The target was aminoglycoside (3'') (9) adenylyltransferase from Paracoccus.

Target sequence: MQTVLTSLDARSRQQVLTLMSRLGEALGPDLLALYLHGSAVAQGLRPNSDVDLLGVLKRSLTEKQRRALLSSLLDLSASYPAPPGGPRCLEVIFFAKPDLAGLRFHAQADFVYGEWLRDGFRAGRLPTPERDAEYTLILAQARQEALPLIGPEANALLPEVKADAIRAAMRDLLPGLLSALQDDTRNVLLTLARMWRTARTGDFLSKDRAAVWAIRQLASADAEMLDHARRAYLGEAADDWRGHYGIAHDLAQRLADEVKAAL

Starting nanobody, numbered sequentially rather than by an antibody scheme: EVQLVESGGGLVQPGGSLRLSCAASGRTDSIEFMGWFRQAPGQEREFVALIWISNGGTDYSDSAKGRFTISRDNAKNTVYLQMNSLKPEDTGVYFCAATSSDSTSLFYWGQGTQVTVSS

Computed backbone of the complex, before any changes:
């Protein structure tokens, strides 16, 4: 717990500690584990990074628990885009232990919070159990790299996700990812590089490290465009793609072809 | 099980000071940190300060930093919160908290002690 919390900046640590206290109150013994994952455990949080949390529940949440958690997360999470120097956007996923036992393709999450869902939550939607190919990848990556705030090490509690399930999940996610290129160019290019690495080697790298790996295998124009995405992700360049969409589209297509070939 | 007993709350003028105490008893050998959370009227509970049992390292919320000091008596399972330069926005119930490494029952809580800062 201590090493993981002290790896966060003071504002993020304060935010996580407050969330942990509210989770304890709402869930009590039904919360078996809470993990920090994503960029916080990979390369550390950047100014615009979300705080990514994964929890494991003894059982599926009741409606009362779902409402209490949602209310707390709407209060604690910054609205996107998060103010500089302020609280961060929170991304929270819970899995119920029965759904992890006898894991089926694709994985079922019991509760998902993210700022892209806020408008639906304010309109009265409640997080309920849902299957998605992305949750399969989140579990596989978290088992490899997530750090415990509460409970045992991730590889002791989270099930192994077989390579076939990982590949099938990436295959199913690829069309939706490509359709987002114009609206989310940096992240689409970096996610394609990550998928290519994972399809080739079976491991998970951070977005910036996957980009470095992919750059070494690309022609110089494509390598330069992917490096621009990497530098924008690191805050070292402007996240501006105007006048470059055609080049970015062609790079995205070539990266997608490499992913498909490696699957 | 861990039991926590707070003391030291009260009424104080803005700019004043209070010292809160929390004594831990029971199965204290698995405690990872002791700390303080507060609940202002109409608000949910929020983090204030903690001290790590392993190395005495401390952590503070933004609102506490520079004004509050958490400390521990090495011979006792007792932590203190020295609160200086108190403001009306510090008003609330202050709860002592402890975590145990052997349970997902995350926080043991004290009963809470009222702190009121009024002009």
């Amino acid at each position: 717990m201590q090493t993981v919390l002290t790896s966060l900046d003071a504002r993020s640590r304060q935010q996580v500690l407050t969330l942990m206290s509210r989770l304890g109150e709402a869930l009590g013994p039904d919360l078996l584990a809470l993990y920090l994952h994503g960029s916080a455990v990979a390369q550390g949080l950047r100014p615009n990074s979300d705080v990514d949390l994964l929890g494991v529940l003894k059982r599926s949440l009741t409606e009362k628990q779902r409402r209490a958690l949602l209310s707390s997360l709407l209060d604690l999470s910054a609205s996107y885009p998060a103010p500089p120097g302020g609280p961060r956007c929170l991304e929270v996923i819970f899995f119920a232990k029965p759904d992890l036992a006898g894991l089926r393709f694709h994985a079922q999450a019991d509760f998902v919070y993210g700022e892209w869902l806020r408008d639906g939550f304010r309109a009265g939607r409640l997080p309920t159990p849902e299957r998605d190919a992305e949750y399969t990848l989140i579990l596989a990556q978290a088992r490899q790299e997530a750090l415990p705030l509460i409970g045992p090490e991730a590889n002791a509690l989270l099930p192994e996700v077989k390579a076939d399930a990982i590949r099938a999940a990436m295959r199913d996610l690829l069309p939706g990812l490509l359709s987002a290129l114009q609206d989310d160019t940096r992240n689409v290019l970096l996610t394609l590089a990550r998928m290519w690495r994972t399809a080739r080697t079976g491991d998970f790298l951070s977005k910036d490290r996957a980009a470095v790996w992919a750059i070494r295998q690309l022609a110089s124009a494509d390598a330069e465009m992917l490096d621009h995405a990497r530098r924008a992700y690191l805050g070292e360049a402007a996240d501006d793609w105007r006048g470059h969409y055609g080049i970015a589209h062609d790079l995205a297509q070539r990266l997608a072809d490499e992913v498909k070939a490696a699957l | 099980e861990v039991q926590l007993v707070e003391s030291g709350g009260g009424l104080v003028q803005p700019g004043g000071s209070l010292r809160l105490s929390c004594a831990a008893s029971g199965r204290t050998d698995s405690i990872e940190f002791m700390g303080w959370f507060r609940q202002a009227p109409g608000q949910e509970r929020e983090f204030v300060a903690l001290i790590w049992i392993s190395n005495g390292g401390t952590d503070y919320s933004d609102s506490a930093k520079g004004r509050f000091t958490i400390s521990r008596d090495n011979a006792k399972n007792t932590v203190y919160l020295q609160m200086n330069s108190l403001k009306p926005e510090d008003t609330g119930v202050y709860f002592c908290a402890a975590t145990s490494s052997d349970s997902t029952s995350l926080f043991y809580w004290g009963q809470g002690t009222q702190v009121t800062v009024s002009s």

All structures here were modelled, so every effect on binding is a prediction rather than a measurement.

## Trial 1: position 54

The first mutation was S to R at position 54 in CDR2, where serine hydrogen-bonded to target Q2. The modelled interface deteriorated sharply. Arginine only grazed Q2, and neighbouring contacts shifted, suggesting that a long, charged side chain could not replace the short hydroxyl.

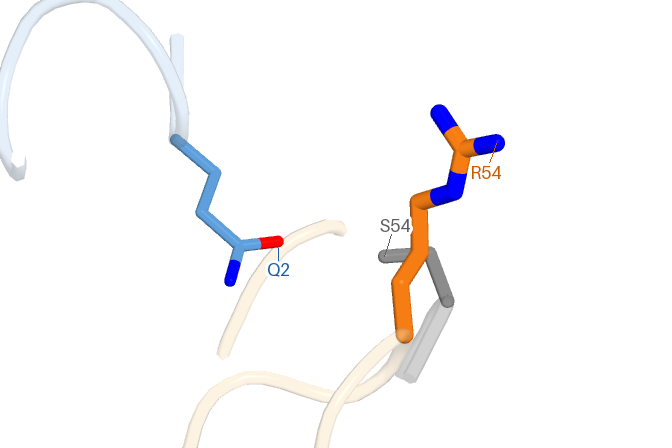
S to R at position 54 beside target Q2, with the old side chain gray, the new one orange and target residues blue. Here and below, any dashes link polar atoms that lie close in one sampled model; only those that persist from model to model count as bonds in the text.

## Trial 2: position 59

In CDR2, D to Y at position 59 replaced an aspartate that lay against helical target residue R13 and formed a salt bridge with it. A large deterioration of the modelled interface followed. No reliable binding arrangement emerged, plausibly because tyrosine could not supply the negative charge.

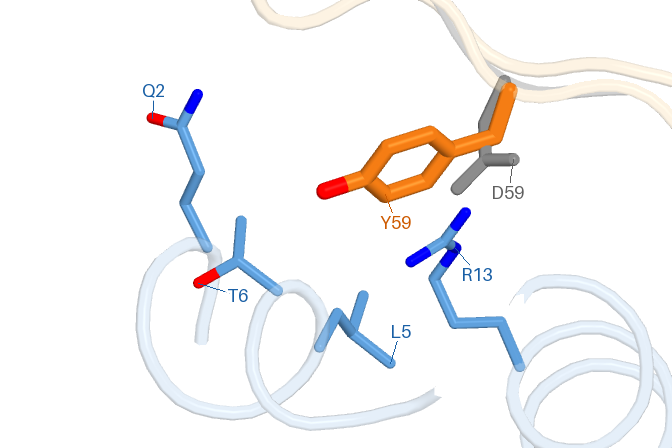
D to Y at position 59, with target Q2, L5, T6 and R13.

## Trial 3: positions 59 and 99

D to Q at position 59 was paired with T to N at position 99 in CDR3. The aspartate bridged to target R13, while the threonine brushed target M1. The modelled interface deteriorated greatly, leaving the nanobody's placement uncertain. Glutamine is polar but neutral, so lost charge was again a possible cause, although N99 may have contributed.

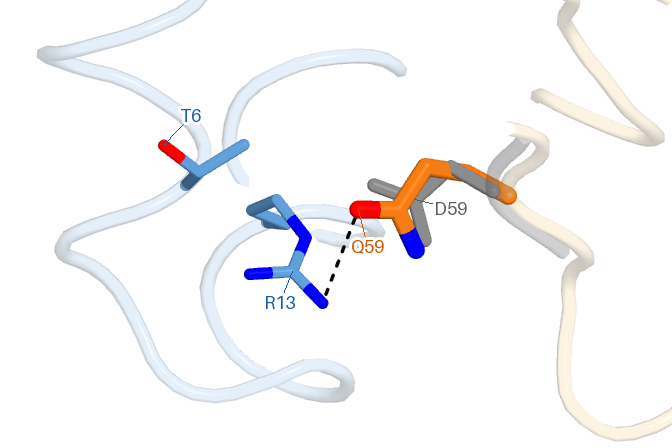
D to Q at position 59, with target T6 and R13.

## Trial 4: positions 52 and 106

This trial combined W to Y at position 52 with L to Y at position 106. The CDR2 tryptophan rested against target M1, Q2 and L5, and the CDR3 leucine against target G24 and I150. The modelled interface held steady. Y52 met target Q2 and T6, and Y106 met target L31 and I150, apparently exchanging one set of packing contacts for a comparable one.

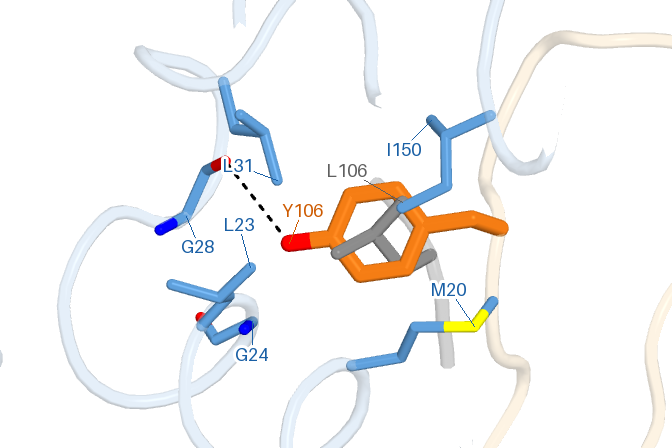
L to Y at position 106, with target residues including G24, L31 and I150.

## Trial 5: positions 32 and 59

E to G at position 32 removed a CDR1 side chain that skimmed target M1, while D to E at position 59 lengthened the partner of target R13. Little changed in the modelled interface. G32 made no lasting contact, but E59 kept the salt bridge, suggesting that charge mattered more there than length.

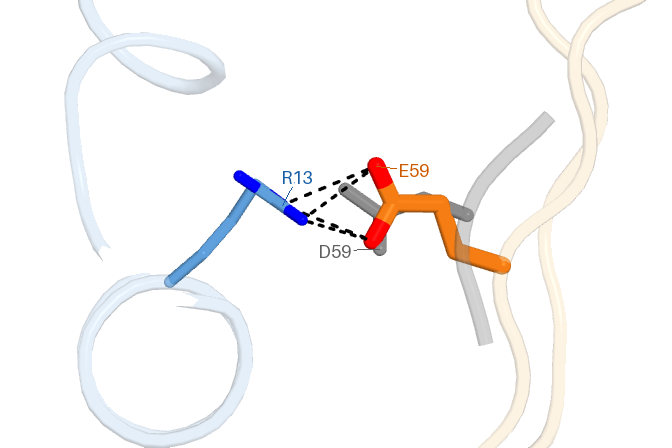
D to E at position 59, beside target R13.

## Trial 6: positions 33 and 52

The mutations were F to Y at position 33 and W to N at position 52. The CDR1 phenylalanine contacted target M1 and L17, and the tryptophan covered target M1, Q2 and L5. Together they made the modelled interface deteriorate severely. The complex could not be placed reliably. Both added polarity against a largely hydrophobic surface, and either could have been responsible.

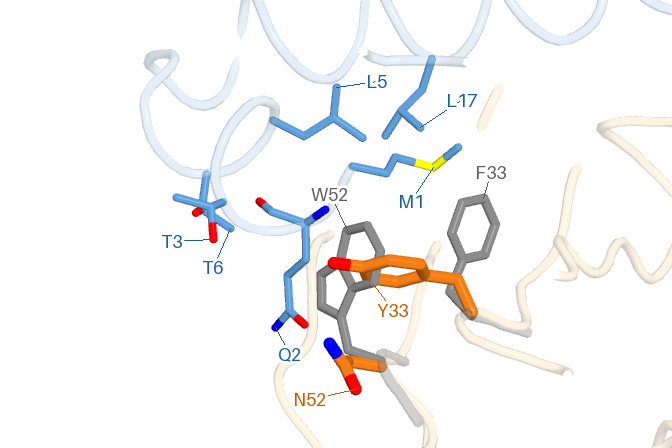
F to Y at position 33 and W to N at position 52, overlaid on the parent's pose near target M1, Q2, L5 and L17.

## Trial 7: position 59

Next came D to W at position 59, replacing the aspartate paired with target R13. The modelled interface deteriorated heavily, with no dependable pose. Aromatic rings can stack against arginine, but every neutral replacement here had accompanied a large loss, pointing to a need for the acid.

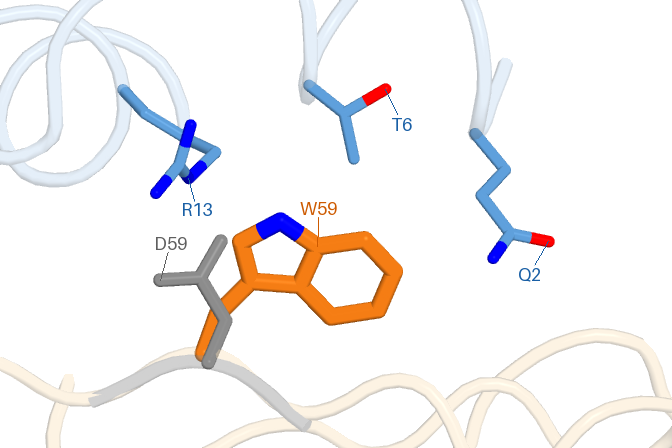
D to W at position 59, overlaid on the parent's pose near target Q2, T6 and R13.

## Trial 8: positions 103 and 105

S to D at position 103 and S to N at position 105 changed CDR3 serines that had no persistent target contact. The modelled interface improved, and this variant replaced the starting design as the parent sequence. D103 still made no stable contact, N105 reached target M1, and binder T104 gained a backbone-to-backbone hydrogen bond with target G151. The loop may have settled closer, though neither mutation could be credited alone.

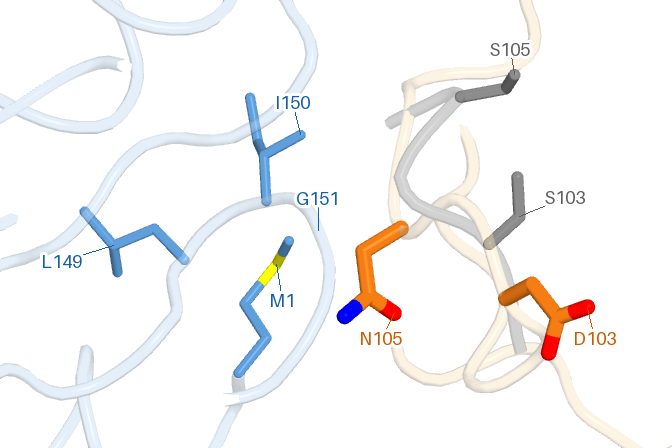
S to D at position 103 and S to N at position 105, with the earlier binder overlaid on the new pose near target M1, L149, I150 and G151.

## Trial 9: position 99

T to Y at position 99 enlarged a residue that now rested against target M1. This improved the modelled interface, and Y99 joined the parent sequence. It contacted target T3 and helical M20 and hydrogen-bonded to the backbone of target L149, in a strand. Binder N105 also engaged target I150 and G151. Although some CDR1 and CDR2 contacts disappeared, tyrosine probably suited the site by combining a nonpolar ring with a far-reaching hydroxyl.

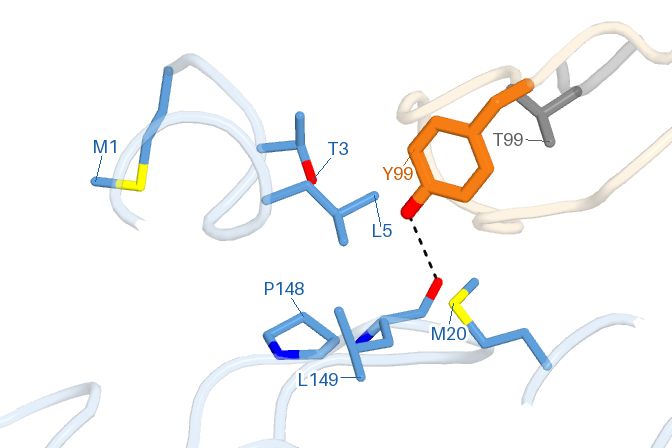
T to Y at position 99, with target residues including T3, M20 and L149.

## Trial 10: positions 59 and 105

D to E at position 59 accompanied N to S at position 105. The aspartate paired with target R13, and the asparagine lay against target I150 and G151, hydrogen-bonding to the latter's backbone. The modelled interface stayed about level, so the parent sequence was retained. E59 preserved the bridge, S105 scarcely reached I150, and binder T104 lost its bond to G151. New packing of binder L106 against target M20, L23 and L31 may have compensated.

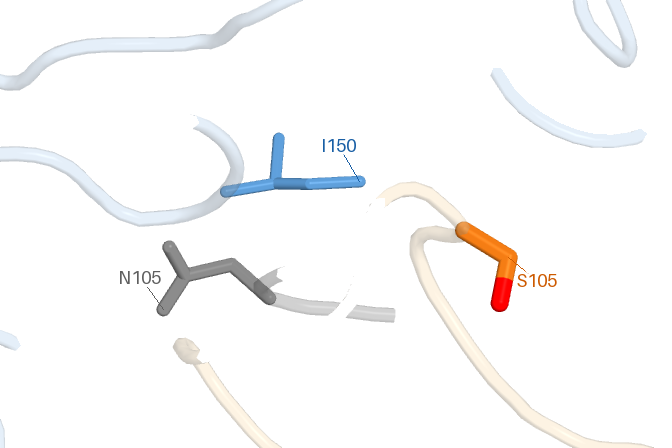
N to S at position 105 near target I150, with the earlier binder overlaid on the new pose.

## Trial 11: position 33

F to Y at position 33 added a hydroxyl to a ring now nestled against target L5 and L17. The deterioration in the modelled interface was large. Y33 kept those contacts, but binder F47 lost its backbone hydrogen bond to target T18, and Y99 left target M20. A hydroxyl among leucines may have been costly to bury, which could also help explain trial 6.

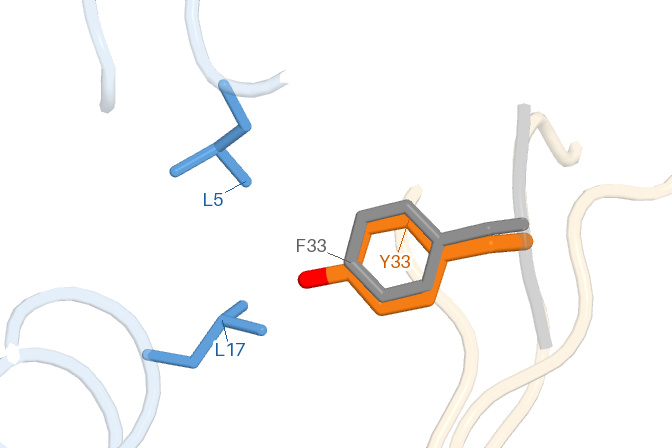
F to Y at position 33, with target L5 and L17.

## Trial 12: positions 101 and 104

S to H at position 101 came with T to Q at position 104. The serine lightly touched target T3, and the threonine's backbone bonded to that of target G151. The modelled interface was essentially unchanged. H101 contacted target M1, Q2 and T3 and hydrogen-bonded to the T3 backbone, while Q104 kept the G151 bond. Loss of a salt bridge between binder R45 and target E25 possibly offset the gains.

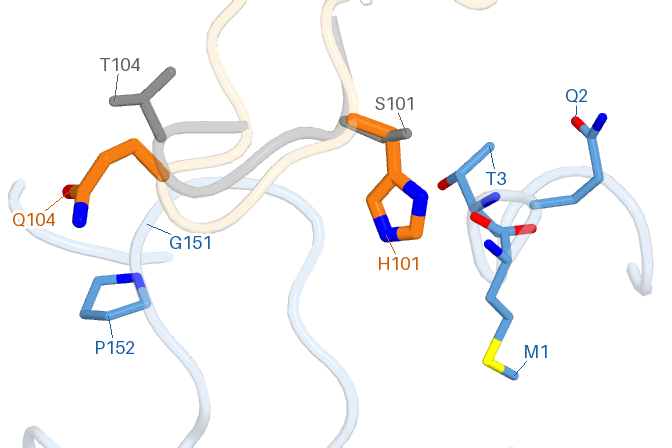
S to H at position 101 and T to Q at position 104, with target M1, Q2, T3, G151 and P152.

## Trial 13: positions 59 and 104

D to E at position 59 was combined with T to P at position 104, changing the residues linked to target R13 and the G151 backbone, respectively. The modelled interface improved, and both mutations entered the parent sequence. E59 maintained the bridge, and P104 sat against target loop residues G151 and P152. Binder N105 traded a backbone partner, target G151, for P148, and binder Q39 hydrogen-bonded to target E25. However, binder D103 approached the like-charged target E153. Proline may have stiffened CDR3 usefully, but its effect was not isolated.

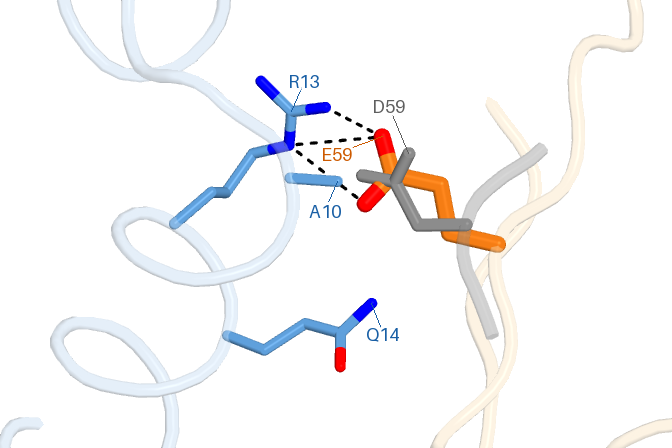
D to E at position 59, with target A10, R13 and Q14.

## Trial 14: position 99

Y to H at position 99 shortened the aromatic residue that contacted target T3, L5, M20 and L149 and bonded to the L149 backbone. The modelled interface deteriorated substantially. Of these partners, histidine kept only T3, and framework bonds to target T18 and E25 also disappeared. The smaller, more polar ring presumably could neither fill the space nor reach the strand.

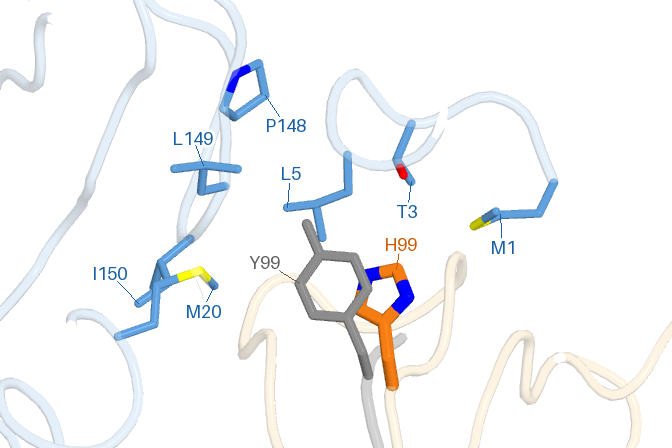
Y to H at position 99, with target residues including T3, L5, M20 and L149.

## What this target wants from a binder

The best design came from trial 13 and carried E59, Y99, D103, P104 and N105. Its modelled interface was confidently predicted and greatly improved over the start.

Final sequence: EVQLVESGGGLVQPGGSLRLSCAASGRTDSIEFMGWFRQAPGQEREFVALIWISNGGTEYSDSAKGRFTISRDNAKNTVYLQMNSLKPEDTGVYFCAAYSSDDPNLFYWGQGTQVTVSS

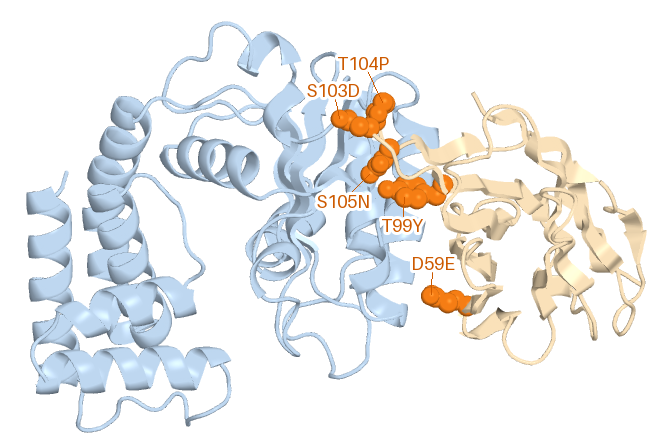
The final complex, with the target pale blue, the binder pale orange and side chains differing from the start as orange spheres.

The predictions favored an acid, D or E, at binder position 59 opposite target R13, and phenylalanine at 33 against target L17. At 99 they favored tyrosine, spanning target M20 and the L149 backbone. CDR3 fared best with D103, P104 and N105 along target residues 148 to 153, although their individual contributions remained unresolved.

Framework residues, never mutated, supplied much of the remaining interface. Binder F37, F47 and W109 covered the target helix around L17 and S21, while E44, R45 and D62 formed salt bridges with target R22, E25 and R11, respectively.

The predictions argued against neutral residues at binder position 59, tyrosine at 33, histidine at 99 and arginine at 54. Position 52 tolerated another aromatic residue in a paired change, so keeping a ring there appeared the safer choice.